Reshaping a minibinder against a Helicobacter pylori restriction subunit

A lone tryptophan marked the chosen site on the type I restriction endonuclease subunit S of Helicobacter pylori. It sat in a loop beside helices that offered a hydrophobic surface edged with polar side chains. The binder was a miniprotein of 64 residues.

Target sequence: MKRMDAFTTPLPKAWQRVRLGDIANYLTSNLSAEQITQQGKIKVYDVNNFIGYTNTTFISDKPYISIVKDGSVGRVRILPPKTNILSTMGALIANHKTTTEFLFYLLSNFDFKNFTSGSIIPHIYFKDYKEKTIFLPPLNEQIAIANILSGLDHEIISLKNKKRQFENIKKALNHDLMSAKIRVLKK

Starting binder: EEDEEDLEEAKKIILYALTNNGLVFPREYIKHKKVERLFKKIFDVLSYYFVYNKEKDYFEIVEK

The predicted pose of the binder on its target:
């Protein structure tokens, strides 16, 4: 009864089933690591880090998403406007149907397993995963959902930082108690 | 009351629903009252009720 129905229940009226390719455009760069300089106008990124500059081109005037095509495939990051990426990565640019933040969260939990080729070095291709169906709310709800998810991320980080601070306080208090105990014994 | 593991789990469940089968949440995903309360707060902000469907044994969202 409930197994098939849990995954076939109708969407809210304003939601649509669309393909990923219907909400994002895909770009690549020709930049190799050898072309990156330590000074320039346009920041260049790999999957996790700023790595240097180019003076030639940038991906977009808007924030966009970088995605790893090879190796750790499917890892995504939001990059600032007027930046570039190495040729080993792809760029996904939200069109008018979505926002960069909502698209980022969709992709961050996207299962690329069925789109991955290559047994030793995994690869993914936009021509393949662009066909995945997603559930797209209206733009105002996309913004609200992305804000909620961002709020959860910030709260998770805050709780981790408080936990770390508490552990540091415990270590400092334990050290102070040992020091006080030693002083009492010397008397 | 919610620790970072509860929030991580809630985030994963929302994202899974968005990419797979809509906003239907099997009861086995929402085992604890604290997670259920968190989803009620989340969907209230989105102007949805988060309700249990007894006949189908899952949670669903309903437009306000």
């Amino acid at each position: 009864m409930k197994r098939m129905d849990a995954f076939t229940t109708p969407l809210p009226k304003a939601w649509q089933r669309v393909r990923l390719g219907d909400i994002a455009n895909y770009l690549t760069s020709n930049l190799s690591a050898e072309q990156i300089t330590q000074q320039g106008k346009i920041k260049v990124y790999d999957v996790n880090n700023f790595i240097g500059y180019t003076n030639t081109t940038f991906i977009s005037d808007k924030p966009y998403i970088s995605i790893v095509k090879d190796g750790s495939v499917g890892r995504v990051r939001i990059l600032p406007p007027k930046t570039n990426i190495l040729s080993t990565m792809g760029a996904l640019i939200a069109n008018h149907k979505t926002t960069t933040e909502f698209l980022f969260y969709l992709l961050s939990n996207f299962d690329f397993k069925n789109f991955t080729s290559g047994s030793i070095i995994p690869h993914i291709y936009f021509k393949d995963y662009k066909e995945k169906t997603i559930f797209l709310p209206p733009l105002n709800e996309q913004i609200a959902i992305a804000n909620i998810l961002s709020g959860l991320d910030h709260e998770i980080i805050s709780l981790k930082n408080k936990k770390r601070q508490f552990e540091n306080i415990k270590k400092a208090l334990n050290h102070d108690l040992m020091s006080a105990k030693i002083r009492v014994l010397k008397k | 009351e919610e620790d970072e593991e509860d929030l991580e789990e809630a985030k994963k469940i929302i994202l899974y629903a968005l990419t797979n089968n809509g906003l239907v949440f099997p009861r086995e995903y929402i085992k604890h009252k604290k997670v259920e309360r968190l989803f009620k707060k989340i969907f209230d902000v989105l102007s949805y009720y988060f309700v249990y469907n007894k006949e189908k044994d899952y949670f669903e969202i309903v437009e306000k």

Every structure and effect described here came from computational prediction, not measurement.

At the start, the binder's first helix laid L7, L15 and L18 against the target and paired K11 with target D153. Binder I42 and V45, in the third helix, met target I148, while binder Y48 hydrogen-bonded to target W15 and E141. Each candidate carried mutations in the binder and was compared with the reference, the best design up to that point.

The first candidate was L18D/N21I. Relative to the reference, its predicted affinity was sharply lowered. Both positions lay in the first helix, where L18 had rested against target W15 and F102, and N21 had only grazed target A6 and F135. The candidate could not be placed reliably on the target. Burying a carboxylate among aromatic rings was a likely cost, although N21I may have contributed.

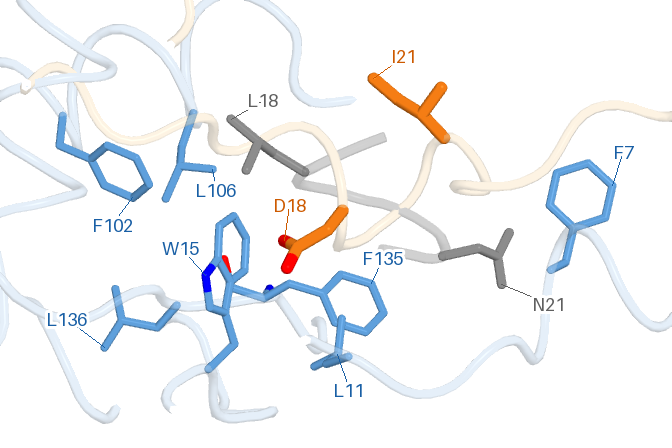
L18D/N21I near target W15, F102 and F135, with old side chains in gray, new ones in orange and target residues in blue. These views use one predicted model apiece and draw its polar contacts as dashes; the text counts only contacts that most of the models share.

Introducing D3S/E63D raised predicted binding, and this candidate became the reference. Both were loop positions. Residue 3 skimmed target L159 before and after, while the shorter D63 kept a hydrogen bond to the backbone of target K13 and added packing against target P12. Elsewhere, binder E5 paired with target K163 and binder Y16 reached target M1. Neither mutation could be credited alone.

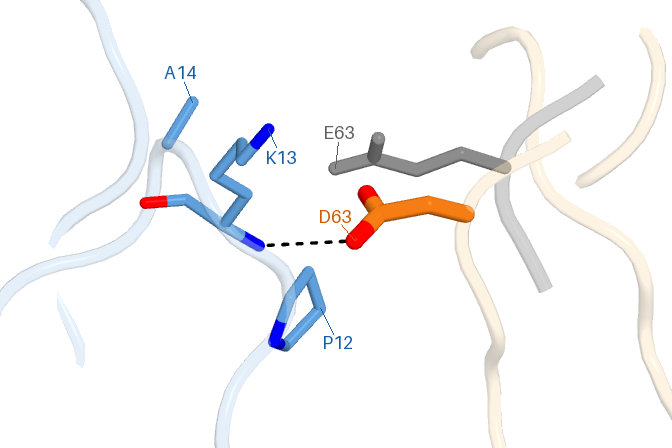
E63D beside target P12, K13 and A14.

With Y16D/L18V/N20Q/V35Y in place, the reference was far outperformed in predicted binding, and all four mutations were carried forward. In the first helix, D16 exchanged packing on target M1 for a hydrogen bond to target N109. V18 kept target W15 and F102 and met I145 instead of L106. Q20 only brushed the target, and position 35, in the third helix, stayed clear. The binder shifted, giving up some hydrophobic contacts, while its K12 and T19 also bonded to target N109. An amide can both donate and accept hydrogen bonds, so this network plausibly helped.

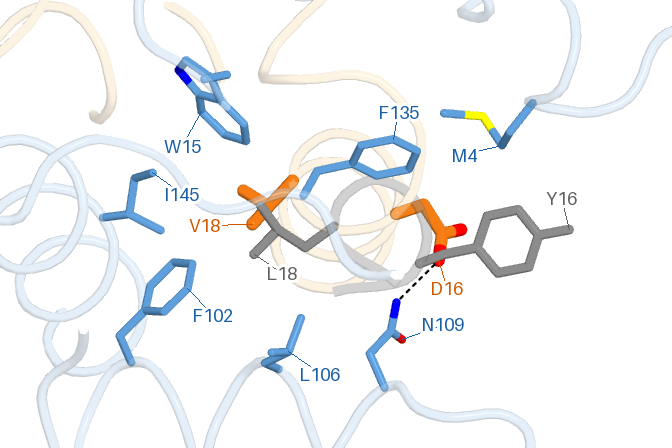
L18V and Y16D with target W15, F102, N109 and I145.

The bottom line on I42A was much poorer predicted binding. This third-helix isoleucine no longer had a steady target contact in the reference, yet trimming it left no dependable pose. The contacts did not explain this; the isoleucine may have supported the binder's own fold.

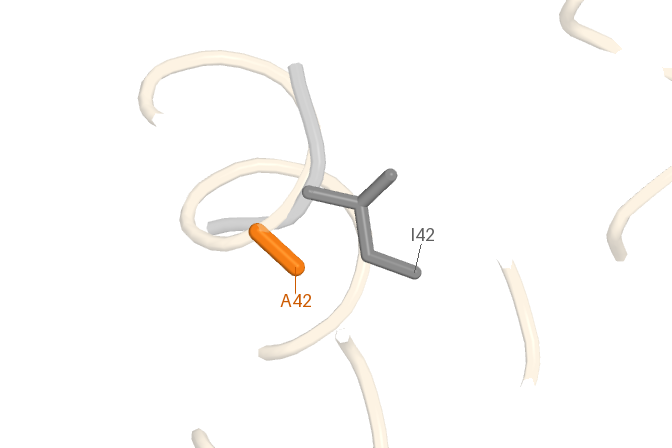
I42A, with no target residue near enough to be drawn.

Next came L15F/V18I, for which modelled affinity fell far below that of the reference. In the first helix, L15 had nestled against target Y105, N109 and L149, and V18 against target W15, F102 and I145. No convincing bound arrangement emerged. Both mutations added bulk, suggesting crowding. Leucine had fitted at position 18 earlier, which made the phenylalanine the stronger suspect without proving it responsible.

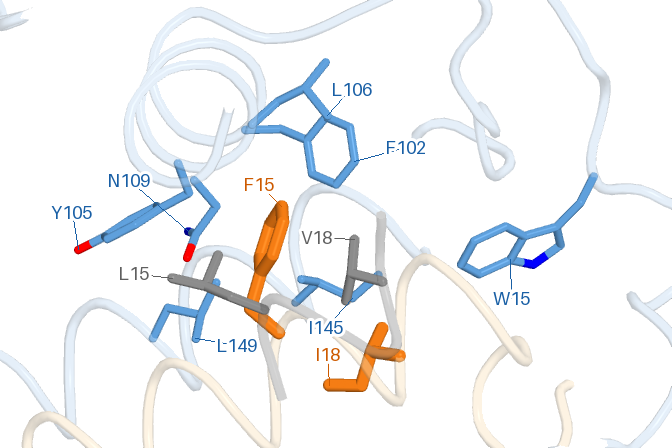
L15F/V18I among target W15, F102, Y105 and L149.

Introducing E5G greatly lowered predicted binding. Neither residue at this first-helix position held a steady target contact. The binder nevertheless moved, regaining contact between its I42 and target I148 but losing salt bridges from its E4 to target K160 and its K41 to target E155. Glycine favors helices poorly, so it may have loosened the start of this one.

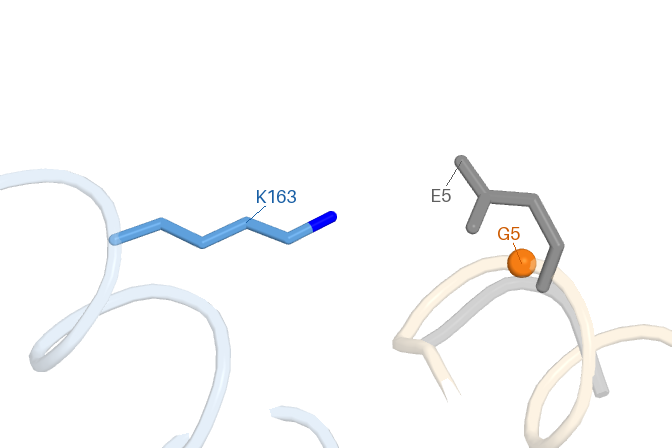
E5G near target K163.

When Q20N/Y29D went ahead, the reference remained the better predicted binder. Position 20, in the first helix, stayed at the fringe of target F135, and position 29, in the second helix, lost a faint touch on target K2. In the altered pose, binder Y58 left target P12 and binder I61 left target N140 and E141, suggesting an indirect cost.

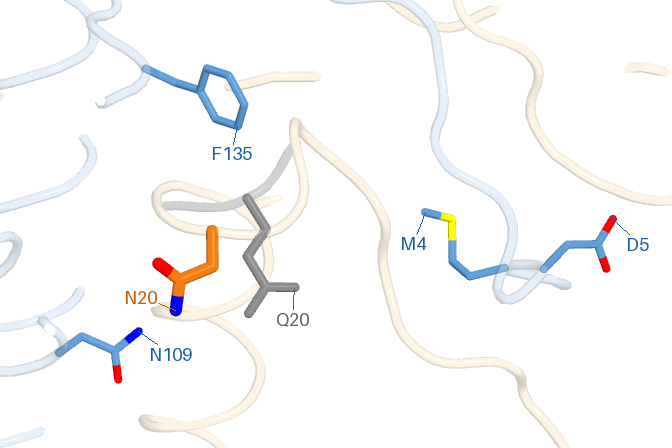
Q20N beside target M4, D5, N109 and F135.

For D16M/N21I, the verdict was far poorer computed binding. Within the first helix, D16 had hydrogen-bonded to target N109, while N21 lay lightly against target L11, P12 and F135. The candidate had no trustworthy pose. Methionine would be a poor partner for the target's amide, but N21I, which had also accompanied an earlier loss, was another possible cause.

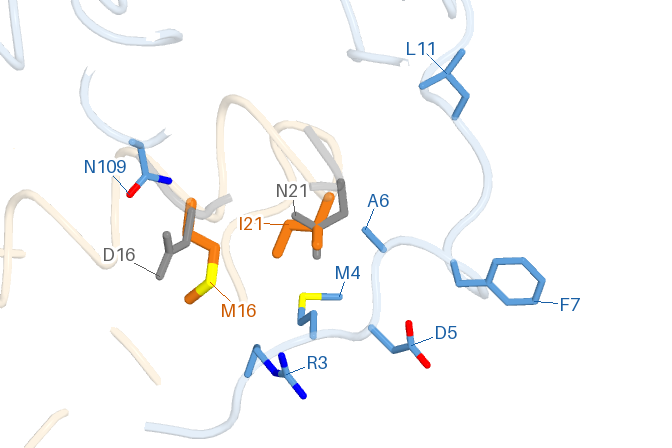
N21I and D16M with target M4, F7, L11 and N109.

Another candidate carried P26Q alone, and its expected affinity was much lower than the reference's. This loop position made no lasting target contact in either form. As the binder repositioned, its N21 and L38 gained packing, but its K41 lost target E155 and its Y49 lost target A144 and N147. Proline restricts the backbone and may have held the loop in a useful shape.

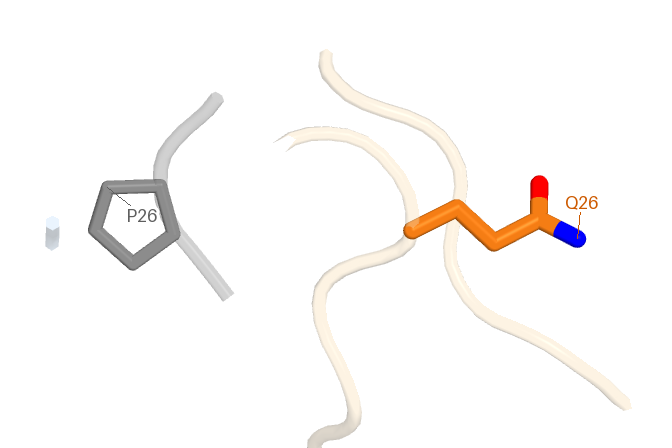
P26Q, with no target residue within drawing distance.

Introducing L23G/F25I lowered modelled binding by a wide margin. In the loop after the first helix, L23 had leaned on target I145, whereas glycine merely grazed target W15. Position 25 stayed off the interface. The pose changed, separating binder E4 from target K160 and binder Y49 from target N147. Lost hydrophobic surface and a more flexible loop were both reasonable explanations.

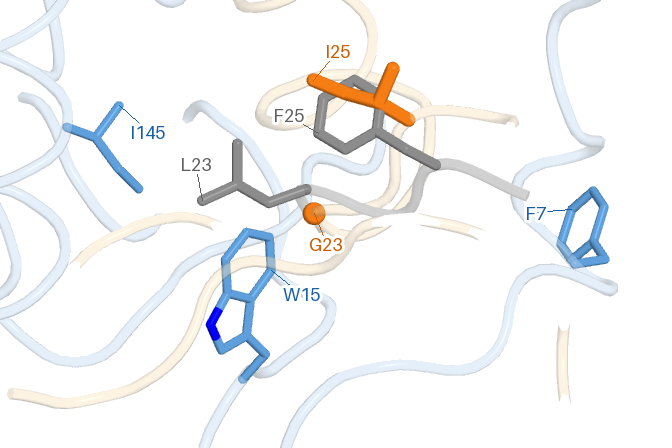
L23G/F25I near target F7, W15 and I145.

Once K11I/I61S was made, the reference was by far the better binder in the prediction. K11, in the first helix, had lain against target Y105 and formed a salt bridge with target D153. I61, in the second strand, had covered target N140 and E141. No reliable complex was obtained. Isoleucine could not supply the charge and serine offered little packing, so either change might have mattered.

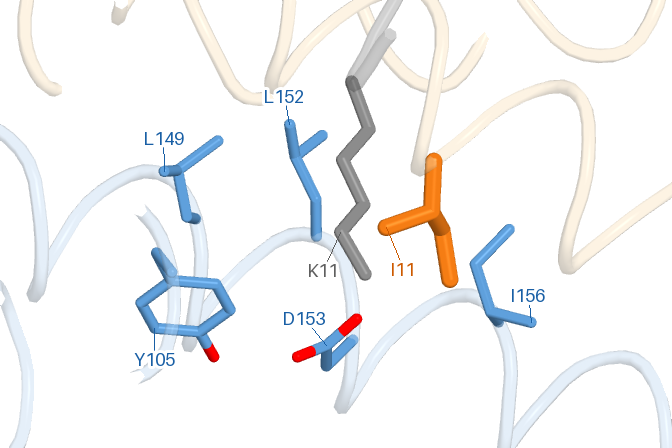
K11I among target Y105, L149 and D153.

The bottom line on K11N/N21V was much weaker predicted binding. These first-helix mutations also left the binder's placement uncertain. Asparagine, though polar, was neutral and probably too short to replace lysine opposite target D153. Both losses at position 11 were consistent with a need for that salt bridge, although neither isolated it, and here the peripheral N21 had changed too.

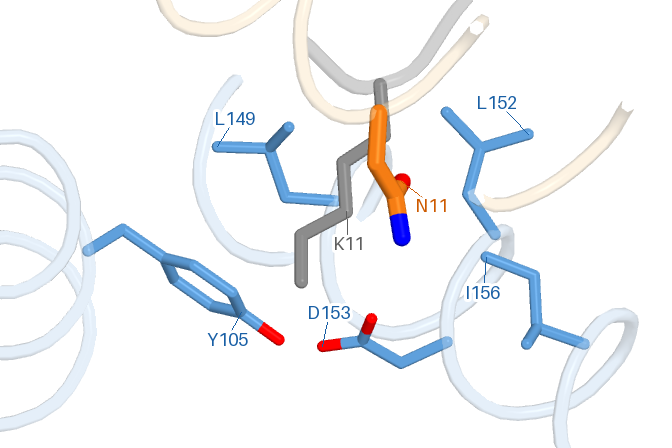
K11N with target Y105, D153 and I156.

The next candidate, I14M/V24L/L46I/Y58M, had greatly lowered predicted affinity relative to the reference. In the first helix, I14 had sat against target L149, while methionine only skimmed target I148 and L149. In the second strand, M58 lost the tyrosine's contact with target P12. Loop positions 24 and 46 had little or no contact either way. The binder shifted and its K41 parted from target E155. Poorer packing was a plausible cause, but no single mutation could be blamed.

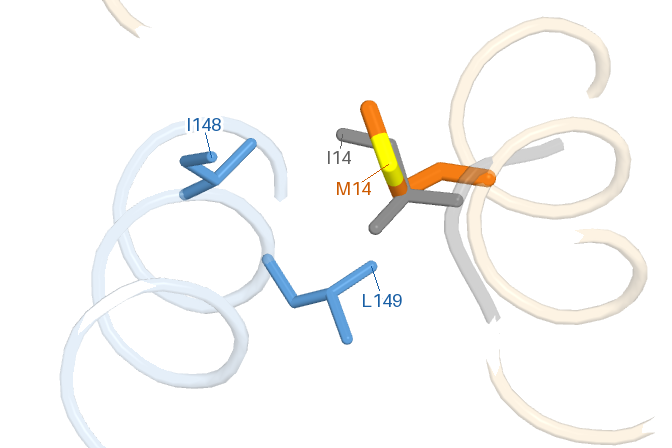
I14M beside target I148 and L149.

Introducing Y49E raised predicted binding, making this candidate the reference. The loop tyrosine had touched target A144, N147 and I148 and hydrogen-bonded to N147, whereas glutamate held no steady contact. The binder settled differently: its L23 moved from target I145 to P12, its R37 paired with target E155, and its K41 lay against target I148, although its F50 lost contacts. Removing the ring may have allowed a better overall fit.

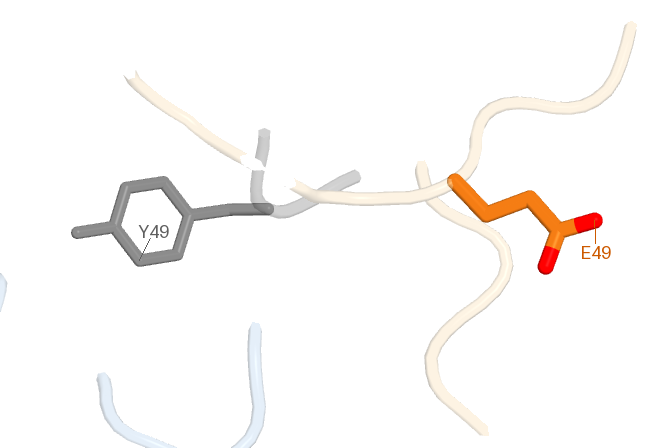
Y49E, with no target residue close enough to appear.

With Y29K/Y58V in place, the reference was outperformed in modelled binding, and both mutations were kept. Position 29, in the second helix, remained off the interface. In the second strand, V58 gave up the tyrosine's contact, by then with target M1, while binder V18 regained packing on target W15. That recovery may have helped, though the contacts offered only a partial explanation.

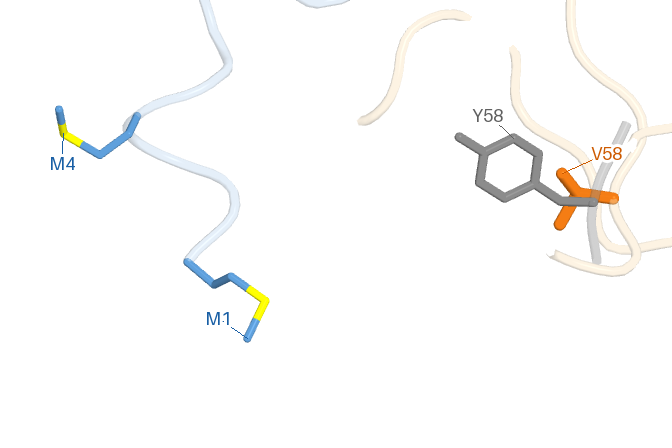
Y58V near target M1 and M4.

This last candidate was the best overall, with far stronger predicted binding than the start. It carried D3S/Y16D/L18V/N20Q/Y29K/V35Y/Y49E/Y58V/E63D.

Final binder: EESEEDLEEAKKIILDAVTQNGLVFPREKIKHKKYERLFKKIFDVLSYEFVYNKEKDVFEIVDK

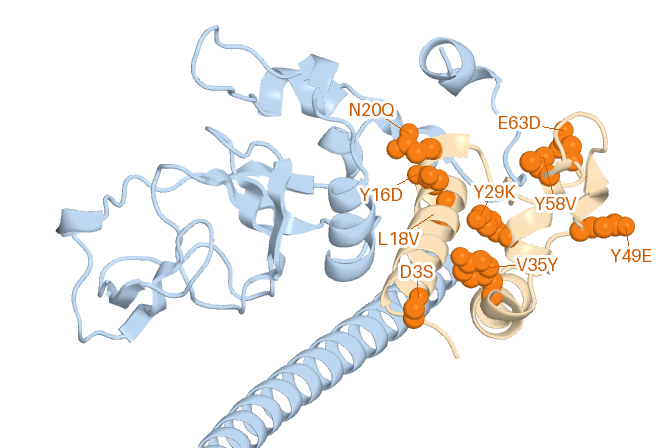
The final complex, with the target in pale blue, the binder in pale orange and side chains that differ from the start as orange spheres.

The predictions favored a first helix with moderately sized aliphatic side chains: binder L7 against target I156 and L159, I14 and L15 against target L149, and V18 against target W15, F102 and I145. Around these, they favored matched polar groups, with binder K11 opposite target D153, E4 opposite target K160, and K12, D16, T19 and Q20 hydrogen-bonding to target N109. From the third helix, hydrophobic I42 and V45 covered target I148, and positive R37 and K41 met target E155. Binder L23 and Y48 engaged target P12 and W15, the tyrosine adding hydrogen bonds.

The predictions disfavored glycine at binder position 5, glutamine at 26 and alanine at 42, even though these positions lacked steady contacts when tested. Less certainly, because the mutations came in combinations, they argued against charge at 18, extra bulk at 15 and 18, branched hydrophobic residues at 21, and the loss of K11, I14, D16 or L23.